# Side-chain preferences of a nanobody against a DUF3192 protein

The target was a DUF3192 domain-containing protein from Gammaproteobacteria. Its binding site spanned strands bearing aromatic, aliphatic and charged side chains, together with neighbouring loops that carried several glutamates.

Target sequence: MTARMLFIVVLFYSSTWASAMTAEQAHNLIQQQTPELLGDGSQLVSVYFFGKSHDLSVVGLERVGDDYLPIRWLVIIESQSVLGWYYPTEEFPVRFENGHLIFPKGTLVEDVNLLPHPPANITLENRVIPFYPASSTR

Starting nanobody (VHH) sequence: QVQLVESGGGLVQPGGSLRLSCVASGFDVGRSFMNWFRQAPGKEREFVAGVTSLSGGTYYADSVKGRFTVSRDDAKNTVYLQMNSLKPEDTGVYYCKRVGIRPSLDLWGQGTQVTVSS

Predicted structure:
């Protein structure tokens, strides 16, 4: 068997690994660029990566709020820059794939295509969830 | 259709241990905040411990930190509360709760009795 087959396997693995954003990397970008989303540090914060399509990455941010209620943002990152977020979101997607947010079966949601740019609103479970550009919070 | 069922309560001596289980039906425990509450006779329900959605981060009331551990098994759709170094003041009915985005969307189990007595 030729060295080309081993090279192809390595490239596929390296390409997949190199295109992923870790939860730690997403947290660091949010802390650096939009730290107000993390609060004052008194609450438990969780960050989730749902996928990347073209230059867009979709990240979930979740805080344990007062009375132990969840507070959730769906953060949209382009390359290494936070573009903005959808807030408040009642449900997270399962994944972001081929430009689309994929929600759990049974979720009442219109098709959500974030390409070429995030729509101004998404409708999820009969609620309109607006997009907040990162620059608008300043 | 949507249901939470607690089990594992009982009578235990001070310093003992118990493990509570909360089995969920009709939804995925990993996609909601899941909390444990307890209620002593004549008192209001009080928060004990919880686990976040997806990442499984845990949080605790000050009175149980270091003694209680909450965990989640997504394959069994079950949340656990491991209670160690039990004290008489831990006595009460322990409730599992799926936290809604609003209080009207909360789901409670029926509870399991924990009694810590010599």

All structures and binding effects described here were model predictions, and experiments might show otherwise. Residues were numbered sequentially along each chain, without an antibody numbering scheme. Each candidate was made by mutating the working design, the best binder up to that point, and was compared with it.

## CDR1 and CDR2 contacts and the adjoining CDR3

The first candidate carried Phe33→Pro + Leu54→Pro. In CDR1, Phe33 had rested against target Glu62, Val64, Leu69 and Pro70, while Leu54 in CDR2 had met target Tyr48, Phe50 and Phe92. The variant was predicted to lose much of its affinity and was discarded. It could not be placed reliably, perhaps because the prolines removed packing surface and constrained the loops.

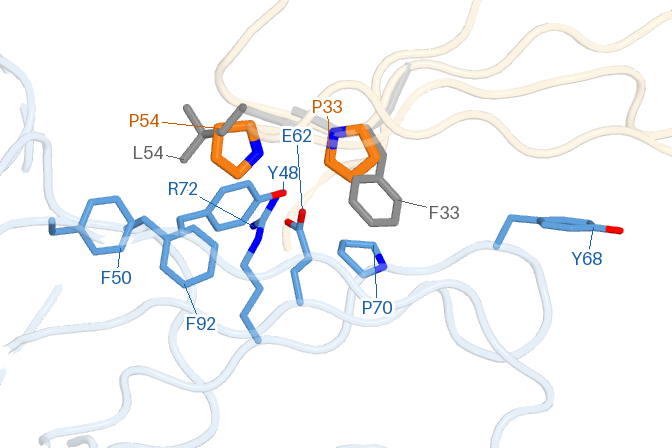
Phe33→Pro + Leu54→Pro overlaid on the earlier pose, with old side chains in gray, new ones in orange and target residues, including Tyr48, Phe50 and Pro70, in blue. Dashes in these pictures mark polar contacts in a single prediction; the description keeps to bonds found in a majority of the models.

Arg31→Val replaced a CDR1 residue that formed a salt bridge with target Glu91, hydrogen-bonded to the backbone of Phe92 and Pro93, and lay against Pro104. For predicted binding, the mutation was strongly detrimental. No dependable pose emerged, probably because valine has neither the reach nor the charged, hydrogen-donating group needed to hold this loop.

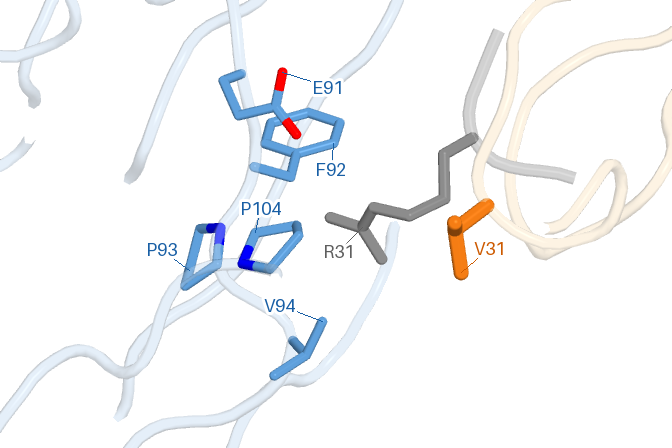
Arg31→Val beside target Glu91, Phe92, Pro93 and Pro104.

Ser53→Asn + Arg102→Glu altered a CDR2 serine hydrogen-bonded to target Tyr48 and Glu62, and a CDR3 arginine near the like-charged target Arg127. In the model, the pair made the nanobody bind far worse. Its position became uncertain. Asparagine may have crowded the serine's site, but this candidate could not separate the two effects.

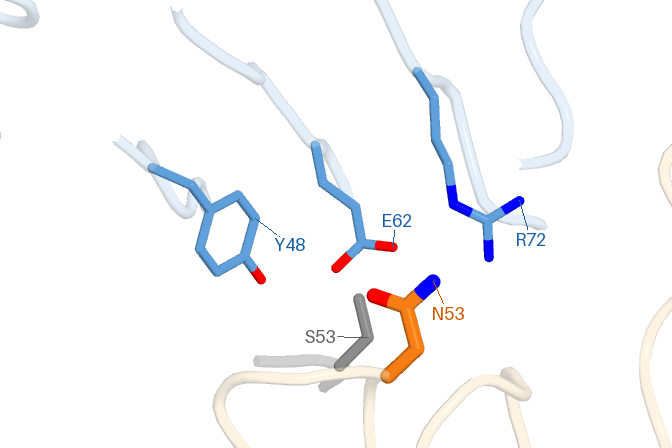
Ser53→Asn among target Tyr48, Glu62 and Arg72.

In Gly57→Lys + Ile101→Val, the CDR2 glycine had only grazed target Leu44, and the CDR3 isoleucine had leaned on target Glu90. The computed consequence was greatly strengthened binding, and this became the working design. Lys57 hydrogen-bonded to the backbone of target Val45, while Val101 kept the Glu90 contact. Binder Arg31 and Ser53 also gained hydrogen bonds to target Arg72, suggesting a closer fit to which either mutation could have contributed.

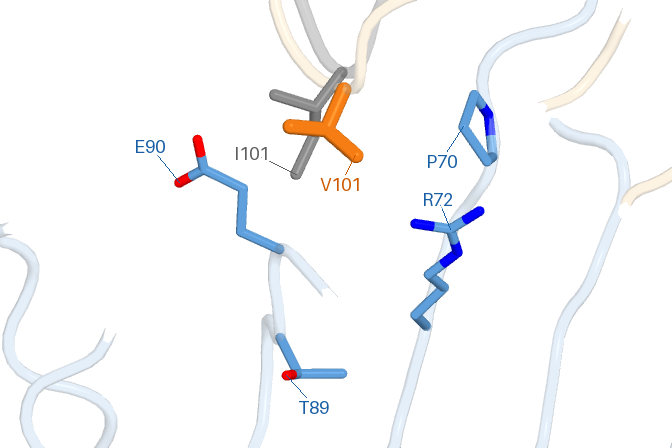
Ile101→Val near target Pro70, Arg72 and Glu90.

Arg31→Met + Leu54→Thr changed both the partner of target Glu91 and the leucine lying on target Tyr48, Phe50 and Phe92. Taken together, the mutations appeared to disfavor predicted binding strongly. No reliable complex was obtained. Methionine cannot form the salt bridge, and threonine offers aromatic rings less nonpolar surface, so either could have been responsible.

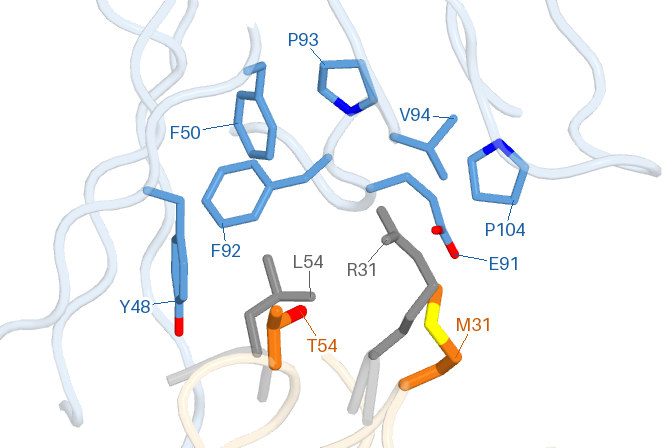
Arg31→Met + Leu54→Thr with target Tyr48, Phe50, Glu91 and Phe92.

## Around target Leu69 and Pro70

Phe33→Ile + Val99→Ala reduced two side chains that touched target Leu69, with Phe33 also covering Glu62, Val64 and Pro70. This variant gained predicted affinity and was carried forward. Ile33 kept all those contacts except Leu69, which Ala99 still met. Binder Asn35 gained a hydrogen bond to the backbone of target Tyr68, and the backbone of binder Ser53 gained one to target Glu62, although binder Ser55 lost contacts with target Tyr48. The smaller side chains may have let the surfaces settle together.

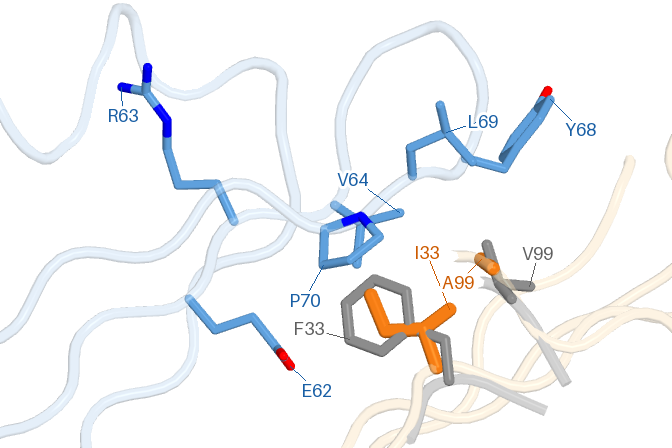
Phe33→Ile + Val99→Ala facing target Val64, Leu69 and Pro70.

Ile33→Phe + Lys97→Ala returned the ring to a position facing target Glu62, Val64 and Pro70, and shortened a CDR3 lysine that scarcely reached target Leu69. For modelled binding, the combination was highly detrimental. Phe33 regained Leu69, but the backbone bond from binder Ser53 to target Glu62 disappeared, as did a salt bridge from binder Arg102 to target Glu90. Either mutation may have shifted the loops.

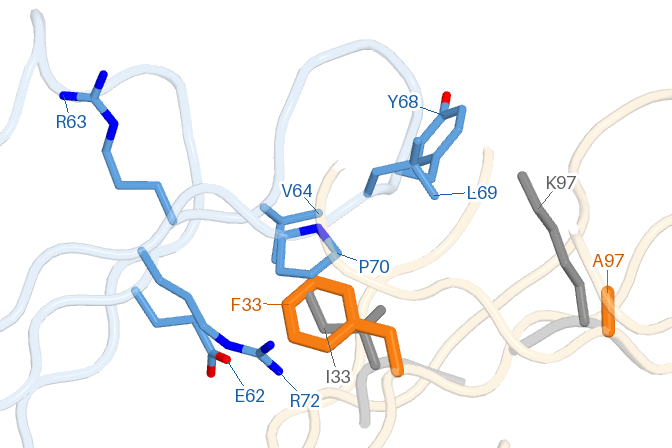
Ile33→Phe + Lys97→Ala near target Glu62, Val64, Leu69 and Pro70.

Lys97→Gly + Val101→Ile removed the same lysine and enlarged a valine that sat against target Pro70 and Glu90. These mutations were predicted to make the nanobody bind worse. Gly97 made no lasting contact, Ile101 only brushed target Arg72 and Glu90, and binder Arg102 again lost its salt bridge. Lys97 might have supported CDR3 indirectly, although it was never mutated alone.

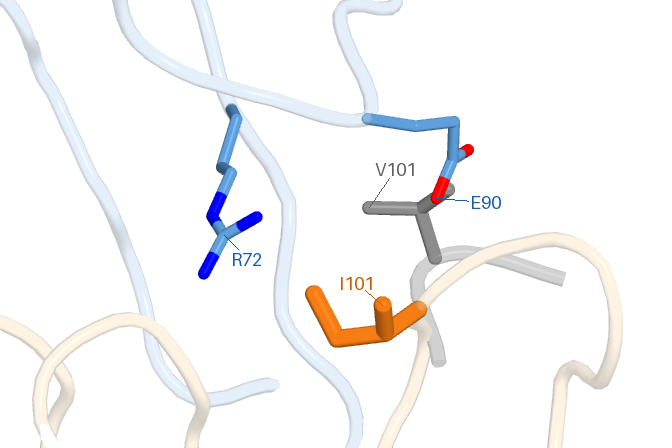
Val101→Ile near target Arg72 and Glu90, with the earlier binder overlaid on the new pose.

Gly100→Arg added a side chain where CDR3 had made only glancing contact with target Leu69 and Pro70. The predicted result was strengthened binding, and the candidate became the working design. Arg100 formed salt bridges with target Glu90 and Glu91 and hydrogen-bonded to the Glu90 backbone, while the backbones of binder Val101 and Arg102 also bonded to Glu90. Pairing with this acidic loop presumably outweighed the nearby positive charge of target Arg72.

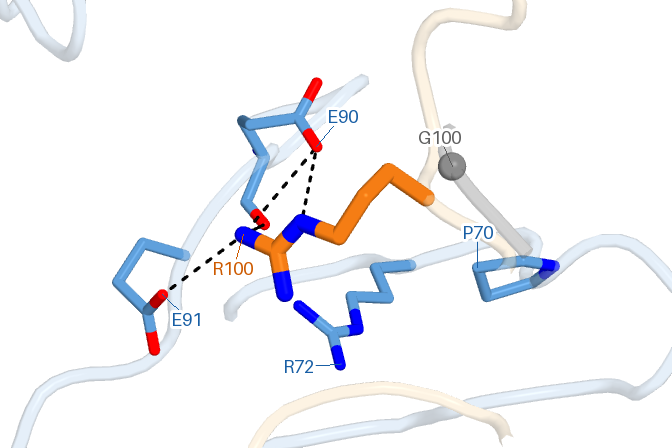
Gly100→Arg with target Arg72, Glu90 and Glu91.

Ile33→Lys introduced a charge where isoleucine had contacted target Glu62, Val64 and Pro70. On its own, the mutation appeared to disfavor binding heavily in the model. No trustworthy pose remained. Burying an ammonium group against valine and proline probably cost more than pairing with Glu62 could repay.

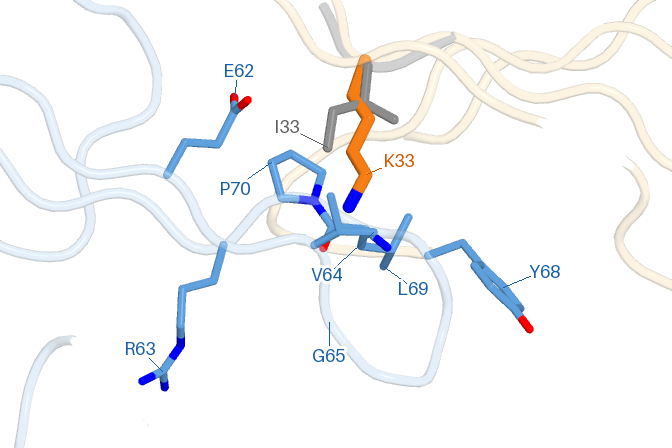
Ile33→Lys overlaid on the earlier pose, beside target Glu62, Val64 and Pro70.

## The acidic loop and neighbouring strands

In Tyr59→Ile + Val101→Leu, the tyrosine had lain on target Leu44 and Val64, and the valine against target Pro70, Arg72 and Glu90. The variant suffered a large loss of predicted affinity. Ile59 kept the tyrosine's partners, whereas Leu101 exchanged its contacts for target Pro88 and lost the backbone bond to Glu90. This suggested a displaced CDR3, without excluding a cost at position 59.

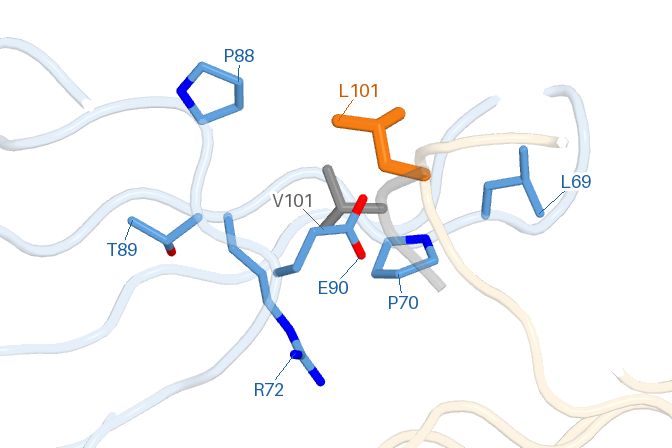
Val101→Leu among target Pro70, Arg72, Pro88 and Glu90.

Arg31→Val + Pro103→Ile replaced the arginine engaging target Glu91, Phe92, Pro93 and Pro104, and a CDR3 proline touching target Leu69. The pair was severely detrimental to computed binding. Ile103 still met Leu69, but Val31 retained only a backbone bond to target Arg72, and binder Arg100 lost its bond to the target Glu90 backbone. Given the earlier result for Arg31→Val alone, the missing arginine was a likely cause.

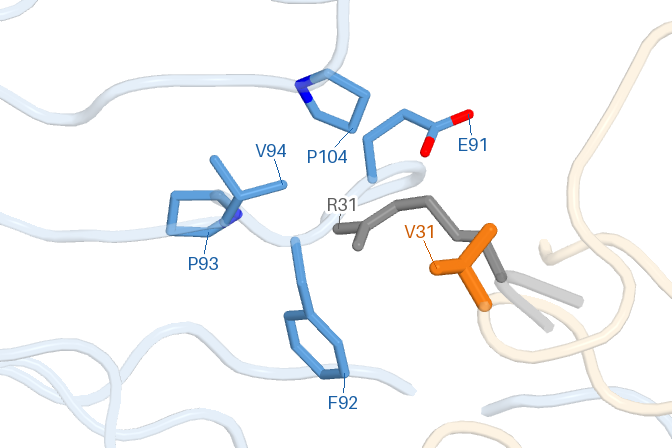
Arg31→Val opposite target Glu91, Phe92, Pro93 and Pro104.

Arg102→Glu reversed a charge that paired with target Glu90 but lay close to target Arg127; the arginine also bonded to the backbone of target Glu125. The nanobody was predicted to bind about as well as before, and the mutation was not adopted. Glu102 kept the backbone bond to Glu90 and the contact with Arg127. Relief of repulsion may have offset the lost side-chain bonds.

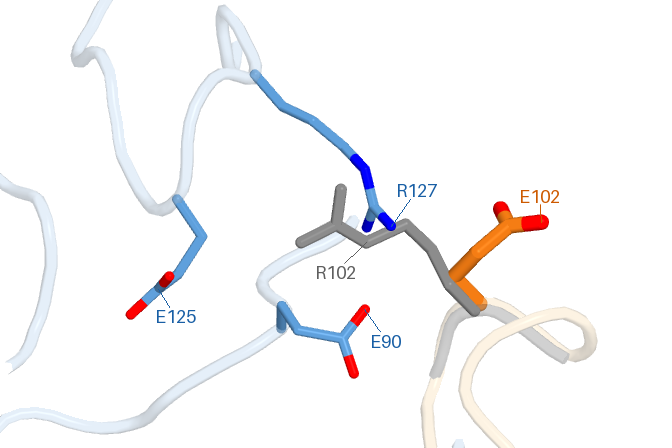
Arg102→Glu with target Glu90, Glu125 and Arg127.

Ser53→Ala removed a hydroxyl that hydrogen-bonded to target Glu62 and Arg72. The modelled consequence was essentially preserved binding, and the working design kept serine. Ala53 retained only the backbone bond to target Tyr48, implying that the hydroxyl contributed little net energy, perhaps because water could satisfy the same partners.

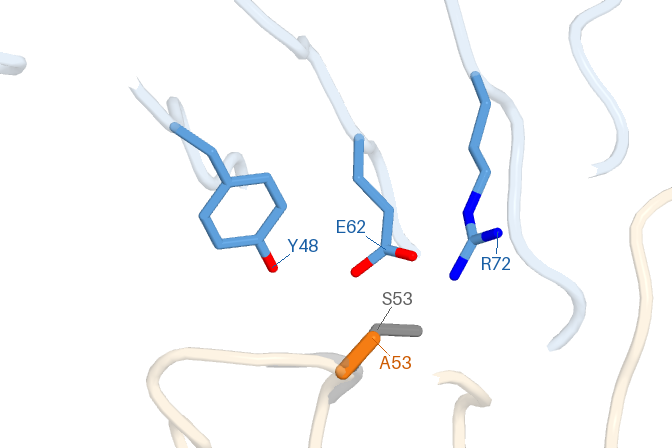
Ser53→Ala beside target Tyr48, Glu62 and Arg72.

Ala99→Val + Val101→Ile enlarged the alanine on target Leu69 and the valine on target Pro70, Arg72 and Glu90. Jointly, they appeared to disfavor predicted binding sharply. Val99 additionally reached target Pro70, and Ile101 reached target Pro88 and Thr89, but binder Ile33 lost target Val64 and binder Tyr59 lost target Leu44. The added bulk may have tilted the nanobody, although the contacts did not clearly explain so large a loss.

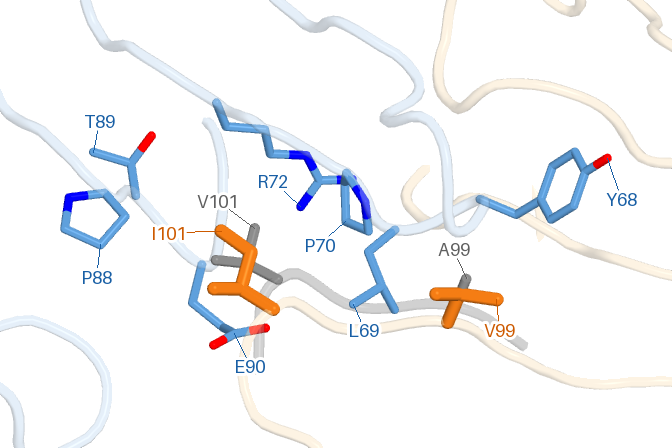
Ala99→Val + Val101→Ile near target Leu69, Pro70, Pro88 and Glu90.

Val101→Arg placed a long, charged side chain at the same contact with target Pro70, Arg72 and Glu90. The variant roughly kept its predicted affinity and was not carried forward. Arg101 instead formed a salt bridge with target Asp67 and bonded to the backbone of Leu69 and Pro70, while binder Arg102 lost its salt bridge. New partners apparently compensated for old ones, so size alone did not govern position 101.

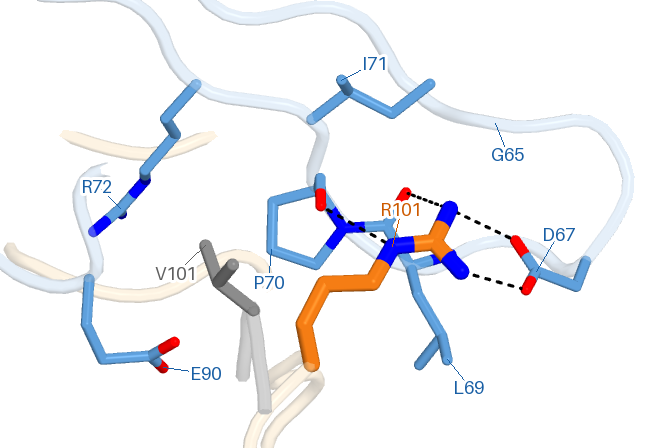
Val101→Arg with target Asp67, Leu69, Pro70 and Glu90.

Ile33→Pro + Arg100→Tyr changed the isoleucine on target Glu62, Val64 and Pro70 and the arginine paired with target Glu90 and Glu91. For predicted binding, this was very detrimental. Pro33 touched only Pro70, Tyr100 made marginal contacts, and binder Val101 and Arg102 lost their backbone bonds to Glu90. Reduced packing and lost charge pairing could both have contributed.

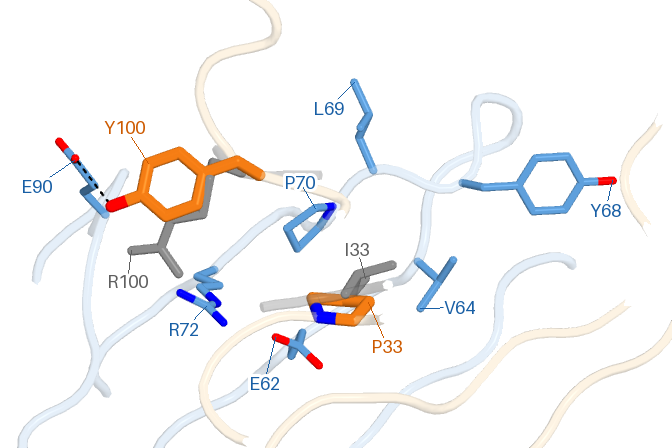
Ile33→Pro + Arg100→Tyr facing target Glu62, Val64, Pro70 and Glu90.

## The interface as a whole

The best design combined Phe33→Ile + Gly57→Lys + Val99→Ala + Gly100→Arg + Ile101→Val. It was predicted to bind far better than the starting nanobody, and its interface was modelled with confidence.

Final sequence: QVQLVESGGGLVQPGGSLRLSCVASGFDVGRSIMNWFRQAPGKEREFVAGVTSLSGKTYYADSVKGRFTVSRDDAKNTVYLQMNSLKPEDTGVYYCKRARVRPSLDLWGQGTQVTVSS

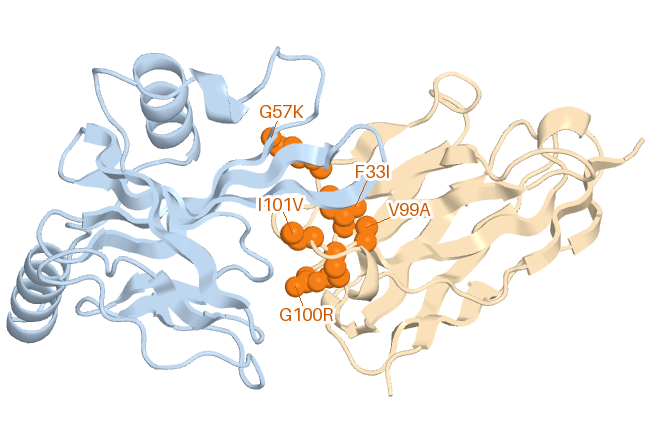
The final complex, with the target in pale blue, the binder in pale orange and side chains that differ from the start as orange spheres.

The predictions favored arginines at binder positions 31 and 100, facing the target loop around Glu90 and Glu91; each was supported by a single-mutation candidate. Over target Val64, Leu69 and Pro70, they favored compact nonpolar side chains, with Ile33 and Ala99 succeeding as a pair. Lys57, which reached the target backbone, and Val101 likewise shared their credit. Binder Leu54 and Tyr59 supplied further packing, although neither was tested alone.

The model tolerated alanine at binder position 53, arginine at 101 and glutamate at 102, each individually. It disfavored replacing Arg31 and placing lysine at 33. With less certainty, because the mutations came in pairs, it also argued against proline at 33 or 54, removal of Lys97, and leucine or isoleucine at 101.